The target is a BTB/POZ protein from Glomeromycetes, or possibly one domain of it: MTTQLNLDRENEVMFAREETIILNVGGVKYETYPSTLTAFPDTLLGTMFQERNREMLHPKNGNEYFIDRNGYAFRYILEFYRNGKILWSDRADKNLVAVTREELDQEIDYFQIPVKDIAVTSV

The starting binder is a nanobody of 123 residues: QVQLVESGGGLVQAGGSLRLSCAASGRTSNINAMAWFRQAPGKEREFVAAVDRDGSTYYADSVKGRFTISRDNAKNTVFLQMNSLKPEDTAVYYCAADLLGLSVEYEGFYLYWGQGTQVTVSS

Computed backbone of the complex, before any changes:
């Protein structure tokens, strides 16, 4: 009687999805989960999006956060949060805006990304 | 990747003065503000004072007129001059660095923290 209903409620809560946010980095928009960022809590974005800080953040349209940084370089920063490392290449896909290693290094420094997780891929 | 080291704490009689120092090292160029927080036994940590990169200063109401925050010429060291000390100023004082630029008074936005220095004010 009560067990099946309670399991359905608990499963609903367990599988309730965290809502995404939009990071507007210099006009380039990225959609991700706050938990992606907080998995690395000792970084700038990992600190910012801690659950305890939610009420102190003032997003546009309820979920958009503007970051006045290089939006093209940010694709590598976000991949760090997703994969635990940065895979940078000096042979950019011609469908993507090229990012120099110096540009990437500036963003790594700004976002406080641990430097030991940078992998350079030449393909 | 910022290290903060406090100094200058100690025991002082009520009405006396102390000067706390906080030296920052490492990746300091992106610091938006440096601040002092304090935690008395059995109480939550509270904001005391901050100075931002523009030189603006901020004070908790409980210390206005008695405490002065300042920064040296190199901007890598901040000081808290504490005058007219009261027993209720007894606490561990923590130096902290803000890189977010969202609120200098909210501890949740501070990524880097020192180990703290004890200040004890006796009558």
């Amino acid at each position: 009687m009560t067990t099946q209903l309670n399991l359905d409620r608990e499963n609903e809560v367990m599988f309730a999805r965290e809502e995404t946010i939009i990071l507007n980095v210099g006009g380039v928009k990225y959609e991700t989960y706050p938990s992606t960022l907080t998995a690395f809590p000792d970084t700038l974005l990992g600190t910012m999006f801690q659950e305890r800080n939610r009420e102190m953040l003032h997003p546009k349209n309820g979920n958009e956060y503007f970051i006045d940084r290089n939006g093209y370089a940010f694709r590598y920063i976000l991949e760090f949060y997703r994969n635990g490392k940065i895979l940078w290449s000096d042979r950019a896909d011609k469908n993507l805006v090229a990012v120099t290693r110096e540009e990437l290094d500036q963003e790594i420094d700004y976002f406080q990304i641990p430097v030991k997780d940078i992998a350079v891929t030449s393909v | 990747q910022v290290q903060l080291v406090e100094s200058g704490g100690g025991l002082v009689q009520a009405g006396g003065s102390l000067r706390l120092s906080c030296a920052a090292s490492g990746r300091t160029s992106n610091i938006n503000a440096m601040a002092w927080f304090r935690q008395a036994p059995g109480k939550e940590r509270e904001f005391v004072a901050a100075v931002d990169r523009d030189g603006s200063t901020y004070y908790a109401d409980s210390v206005k007129g008695r405490f002065t925050i300042s920064r040296d010429n190199a901007k890598n060291t901040v000081f808290l001059q504490m005058n007219s000390l009261k027993p209720e100023d007894t606490a561990v004082y923590y130096c902290a660095a803000d890189l977010l630029g969202l609120s200098v008074e909210y501890e949740g936005f501070y990524l880097y923290w020192g180990q703290g220095t004890q200040v004890t004010v006796s009558s």

The site is mostly helical. It combines the target's nonpolar L44, M48, M56 and L57 with polar groups at R52, N53, D109 and Q112. The nanobody's CDR3 covers much of it: L100 and L102 lie against target M48, Y106 and F109 meet target N53 and M56, and L99, L111 and Y112 gather at target Q112. From CDR1, R27 forms a salt bridge and N30 a hydrogen bond with target D109.

Numbering runs sequentially along each chain and follows no antibody scheme. All structures and outcomes here are computed predictions, untested by experiment. Each round mutates the working design, the best binder so far.

The first round brings L99M: a better binder, by prediction. Methionine rests against target Q112 as leucine did. Elsewhere, binder S29 gains a hydrogen bond to target D109, and the backbone of binder Q1 loses one to target Q112. The unbranched, flexible side chain may let the loop settle more comfortably. M99 joins the working design.

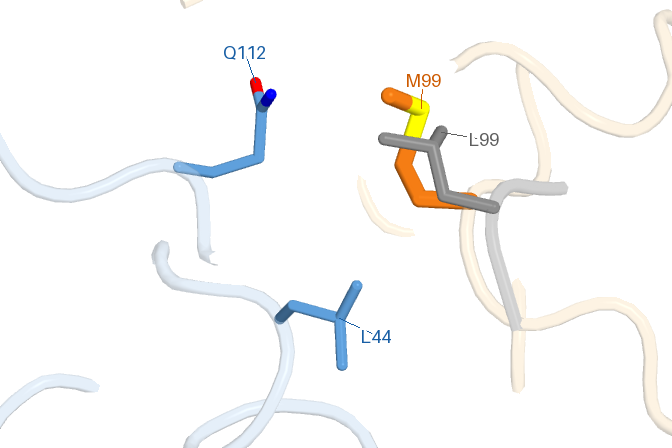
L99M beside target L44 and Q112, with the old side chain gray, the new one orange and target residues blue. Each close-up shows one of several predicted models, with close polar atoms joined by dashes; the text follows the consensus of the predictions, so the two can differ.

Against the target, the form with L100S and Y106F is predicted to perform far worse than the working design. No reliable complex emerges. Serine gives up the bulk that covered target L44 and M48, while phenylalanine lacks the hydroxyl for hydrogen bonds to target N53 and the R52 backbone. Either loss could matter, and neither mutation is kept.

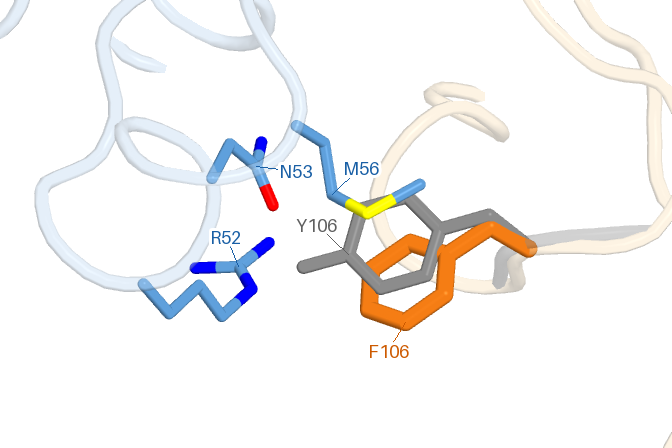
Y106F laid onto the earlier design's pose, with target R52, N53 and M56.

Together, N30Y and Y112L make the nanobody bind better in the model. N30 hydrogen-bonded to target D109 and touched Y110; the larger Y30 lies against target R69, D109 and Y110 and bonds to the backbone of target Q106. L112 surrenders the tyrosine's hold on target Q112 and finds no lasting partner. Binder S29 loses its hydrogen bond, but M99 now touches target L44 and bonds through its backbone to target Y110. The gain cannot be assigned to either mutation alone, and both are carried forward.

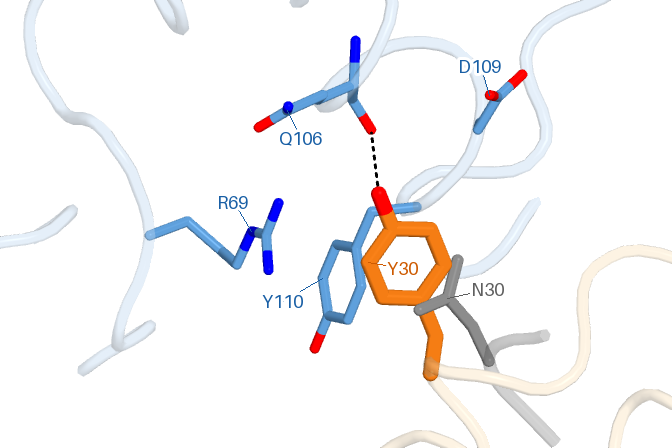
N30Y with target R69, Q106, D109 and Y110.

Next is Y106D, expected to bind far more loosely than the working design. The nanobody can no longer be placed with confidence. Aspartate is probably too short to reach the tyrosine's hydrogen-bond partners, and it would put a charge where a ring lay against target M56.

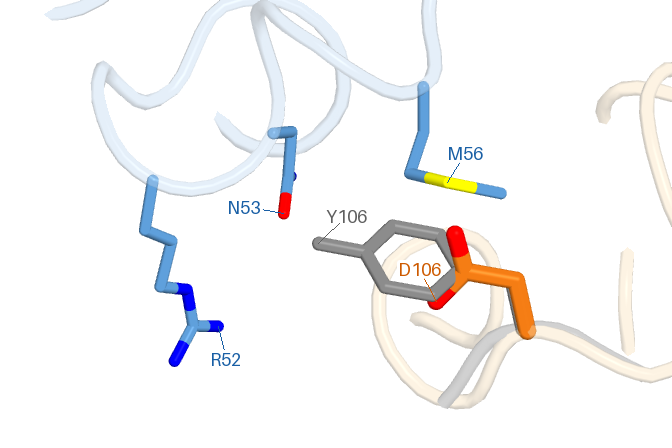
Y106D laid onto the earlier design's pose, with target R52, N53 and M56.

L100P: a far worse predicted binder. Leucine covered target L44 and M48, whereas the proline form has no dependable binding geometry. Proline offers less nonpolar reach and restricts the backbone, so it may both uncover this patch and distort CDR3.

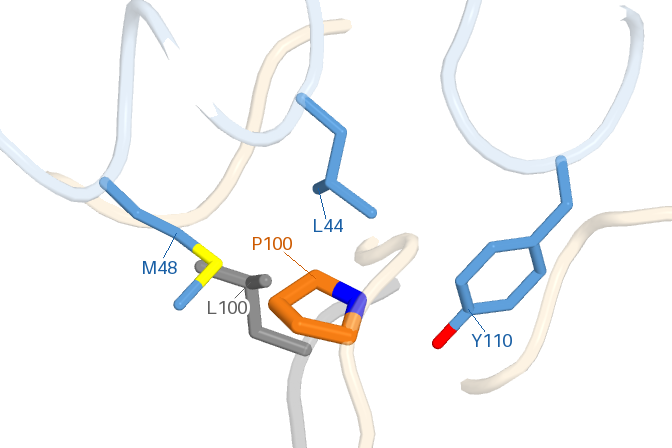
L100P with target L44, M48 and Y110.

With Y106F alone, the modelled nanobody performs far worse than the working design. The ring still lies against target N53 and M56, but the hydrogen bonds to N53 and the R52 backbone disappear, and binder M99 leaves target L44. Since only the hydroxyl has been removed, its bonds appear central to recognition. This mutation could also suffice to explain the earlier result with L100S.

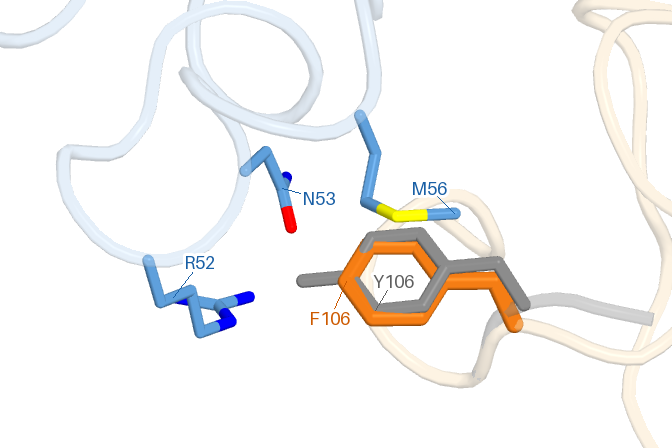
Y106F with target R52, N53 and M56.

Y106H makes the nanobody bind worse in the prediction. Histidine keeps a hydrogen bond to target N53 and contact with M56, but misses the R52 backbone. Binder M99 also loses its contact with target L44 and its bond to Y110. A shorter polar ring seems to do part of tyrosine's job, which would explain a smaller penalty than for phenylalanine. Y106 stays.

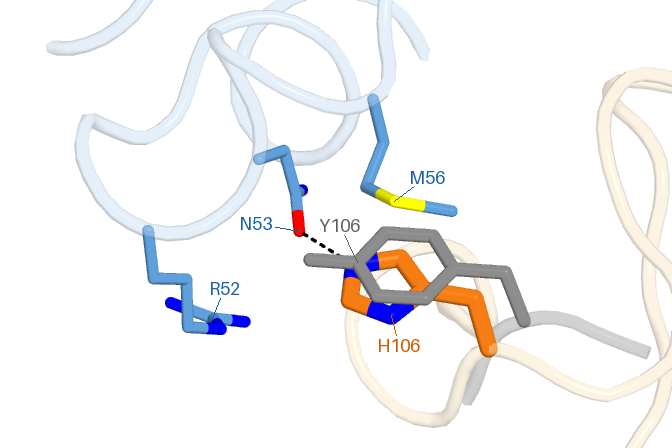
Y106H with target R52, N53 and M56.

The next round pairs F109G with L111I, and binding is computed to be much looser. Phenylalanine spanned target N53, M56 and L57; glycine only grazes N53. Isoleucine keeps leucine's contacts with target T43 and Q112 and exchanges D42 for L44 and T47. Binder Q1 and L102 gain contacts, while M99 loses its bond to target Y110. The missing ring is a plausible cause, though the pairing leaves that open.

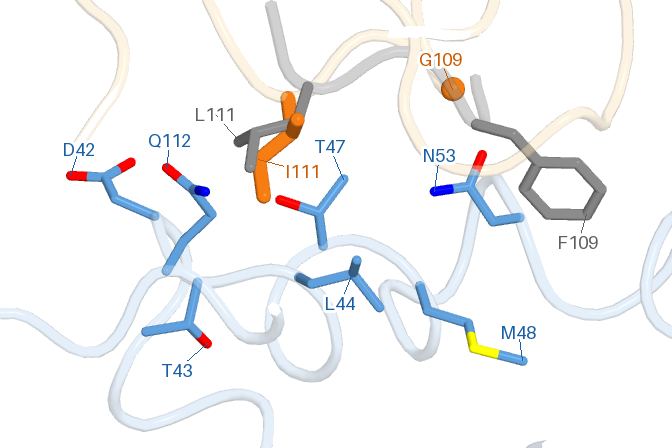
L111I and F109G with target residues including T43, L44, T47, N53 and Q112.

F109G with L111S: a far worse binder in the model. This time no convincing complex forms. Removing the ring along with the leucine that met target D42, T43 and Q112 may leave too little surface to seat this end of CDR3.

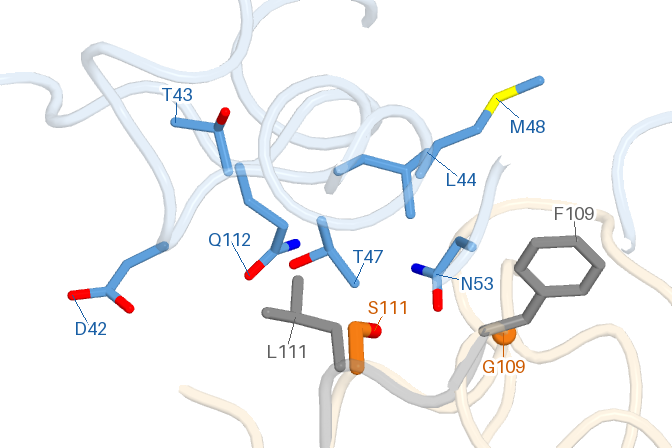
L111S and F109G laid onto the earlier design's pose, near target D42, T43, N53 and Q112.

The form carrying Y30F and Y106Q is predicted to fare far worse than the working design. Its placement is too uncertain for contacts to be read. F30 lacks the hydroxyl available to bond with the backbone of target Q106, and the binder's new glutamine has no ring to lay against target M56. Their separate costs are unknown.

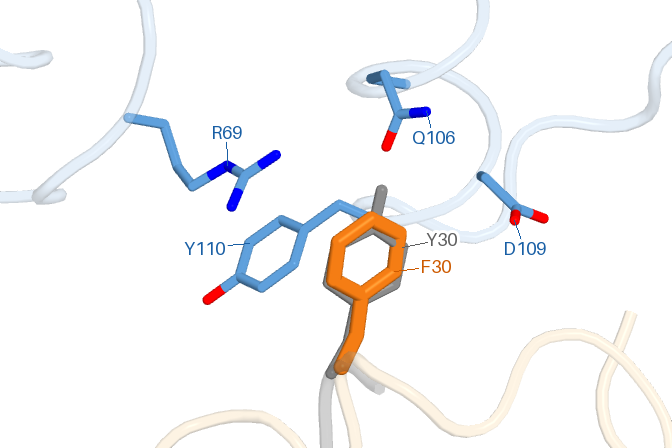
Y30F with target R69, Q106, D109 and Y110.

Y106I makes computed binding far worse. The nanobody finds no well-defined position on the target. Branched, nonpolar isoleucine supplies neither tyrosine's flat face nor its hydrogen bonds to target R52 and N53, suggesting that hydrophobicity alone is insufficient here.

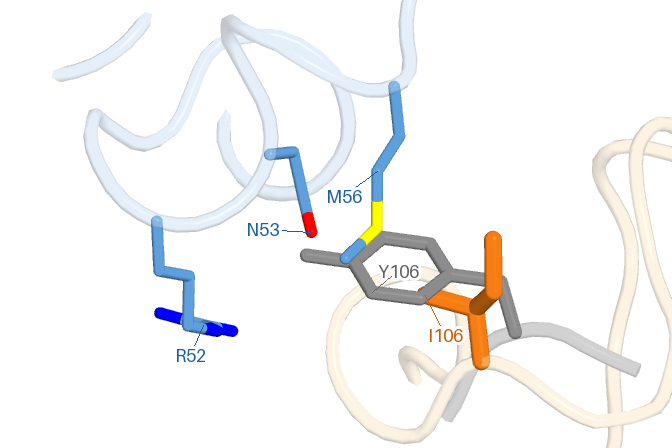
Y106I with target R52, N53 and M56.

L100Y comes next, together with Y106F, and the pair is expected to bind much more loosely. No trustworthy arrangement results. Tyrosine might crowd target L44 and M48 where leucine fitted, but Y106F is already very costly by itself, so the round says little about binder position 100.

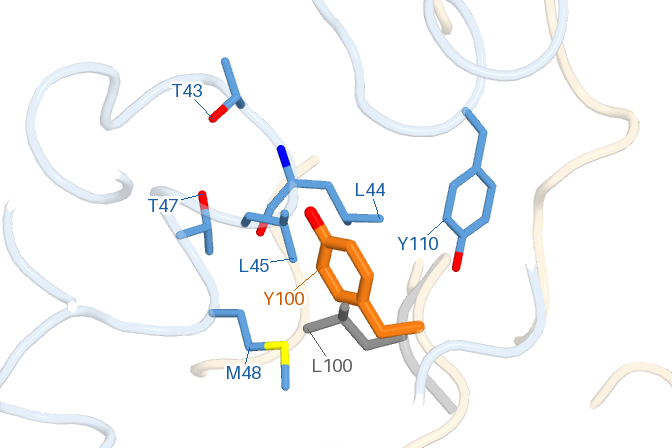
L100Y laid onto the earlier design's pose, near target L44, T47, M48 and Y110.

F109V: by prediction, a far worse binder. Valine retains contact with target M56 but lets go of N53 and L57. Binder Y106 also loses its hold on target N53, and M99 its bond to target Y110, and new contacts from binder Q1 and L102 do not compensate. The phenylalanine ring may therefore help position Y106 as well as cover the target.

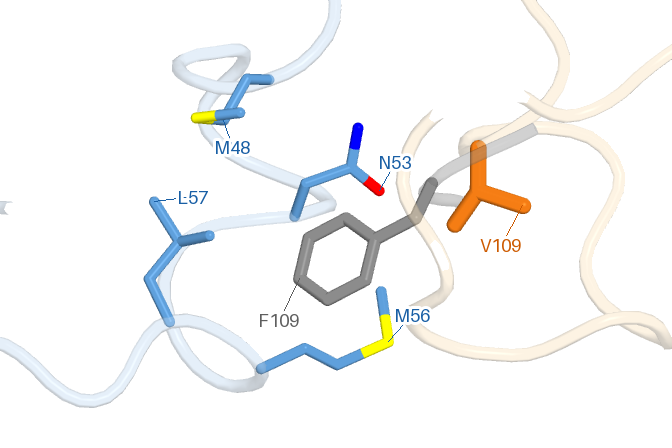
F109V with target M48, N53, M56 and L57.

Against the target, the modelled F109L form performs far worse than the working design. Leucine reaches target N53 and M56 but still misses L57. Again binder Y106 loses its hydrogen bond to target N53, and M99 its bond to target Y110. Even a sizeable aliphatic group seems unable to replace the ring's reach and shape.

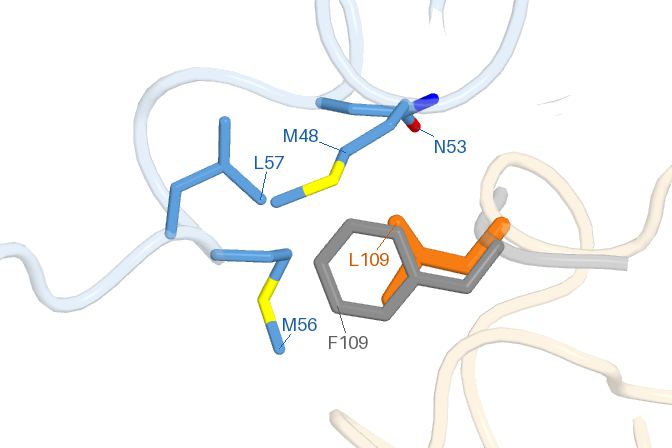
F109L with target M48, N53, M56 and L57.

L102F is predicted to make the nanobody bind worse. Phenylalanine keeps leucine's contact with target M48 and adds L57, so the contacts do not explain the decline. The ring may fit awkwardly near binder F109, which already meets that residue. L102 is retained.

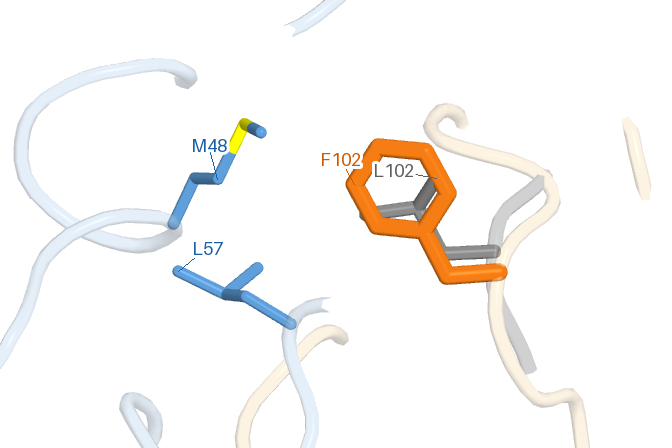
L102F with target M48 and L57.

For Y106L, the expectation is far looser binding than with the working design. No clear binding mode is found. Leucine could in principle suit target M56, but its side chain cannot hydrogen-bond to target N53 or the R52 backbone, which probably matters more.

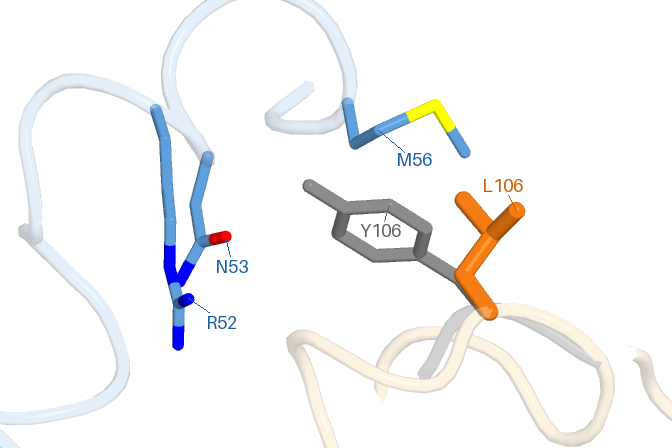
Y106L laid onto the earlier design's pose, with target R52, N53 and M56.

Y106S: a far worse computed binder, with no reliable placement on the target. Serine has a hydroxyl but holds it close to the main chain, presumably too far from target R52 and N53. It also has little surface to offer target M56.

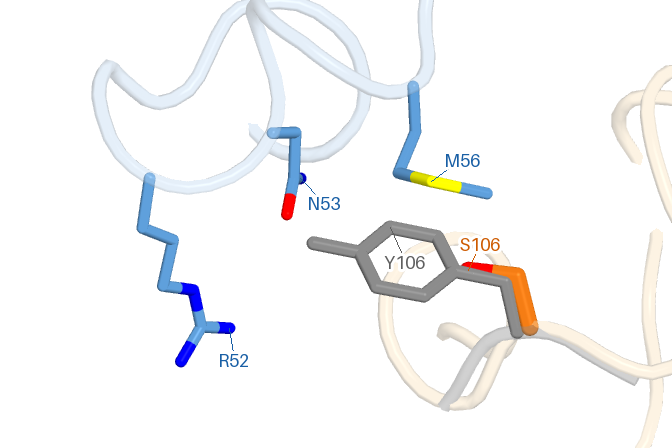
Y106S laid onto the earlier design's pose, with target R52, N53 and M56.

The L111T form is predicted to perform better than the working design. Leucine leaned on target D42, T43 and Q112; threonine sits against target L44 and T47 and hydrogen-bonds to Q112. The backbone of binder Q1 also gains a bond to target D109. With both a methyl and a hydroxyl, threonine seems suited to this boundary between nonpolar and polar surface. T111 is kept.

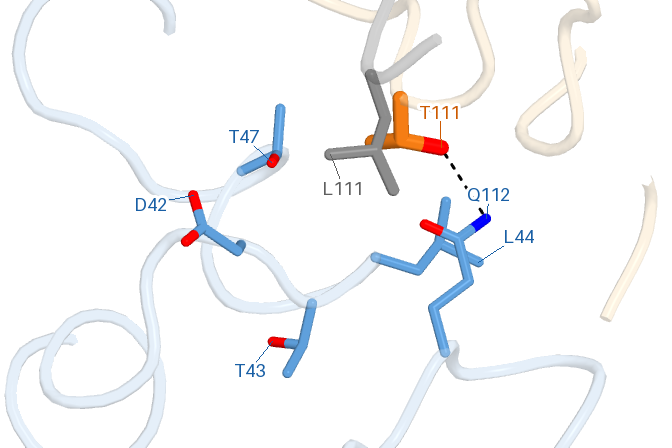
L111T with target D42, T43, L44, T47 and Q112.

The best design carries L99M, N30Y, Y112L and L111T, has a confidently modelled interface, and is predicted to bind far better than the starting nanobody: QVQLVESGGGLVQAGGSLRLSCAASGRTSYINAMAWFRQAPGKEREFVAAVDRDGSTYYADSVKGRFTISRDNAKNTVFLQMNSLKPEDTAVYYCAADMLGLSVEYEGFYTLWGQGTQVTVSS

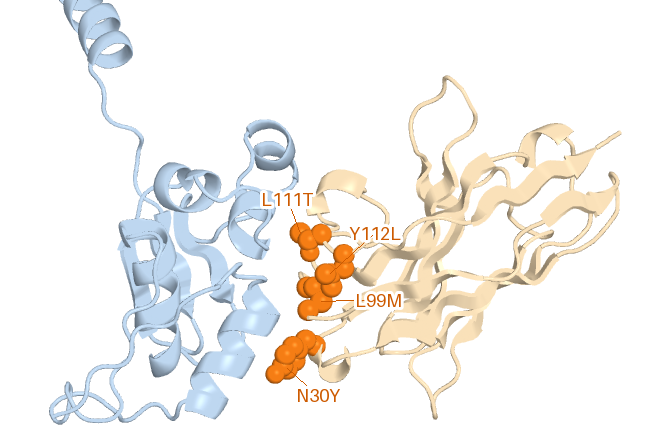
The final complex, with the target pale blue, the binder pale orange and side chains that differ from the start as orange spheres.

The predictions favor a binder that brings two aromatic CDR3 side chains to target N53 and M56. Binder position 106 calls for tyrosine, whose ring covers these residues while its hydroxyl bonds to N53 and the R52 backbone. Binder position 109 calls for phenylalanine, which extends to target L57 and appears to support the tyrosine. Between them, the backbone of binder G108 also bonds to target N53.

Around this core, the favored design covers target L44 and M48 with the nonpolar M99, L100 and L102, and places the small, partly polar T111 where it can bond to target Q112. In CDR1, R27 rests against target D109 and Y30 against target R69 and Y110, although Y30 was only ever introduced together with L112, which makes no steady contact.

The predictions argue against removing either the hydroxyl or the ring at binder position 106, shrinking the side chain at 109, putting proline at 100, or enlarging 102 to phenylalanine. Added contact alone does not ensure better predicted binding: the gains here all come from mutations that leave Y106, F109 and their interactions intact.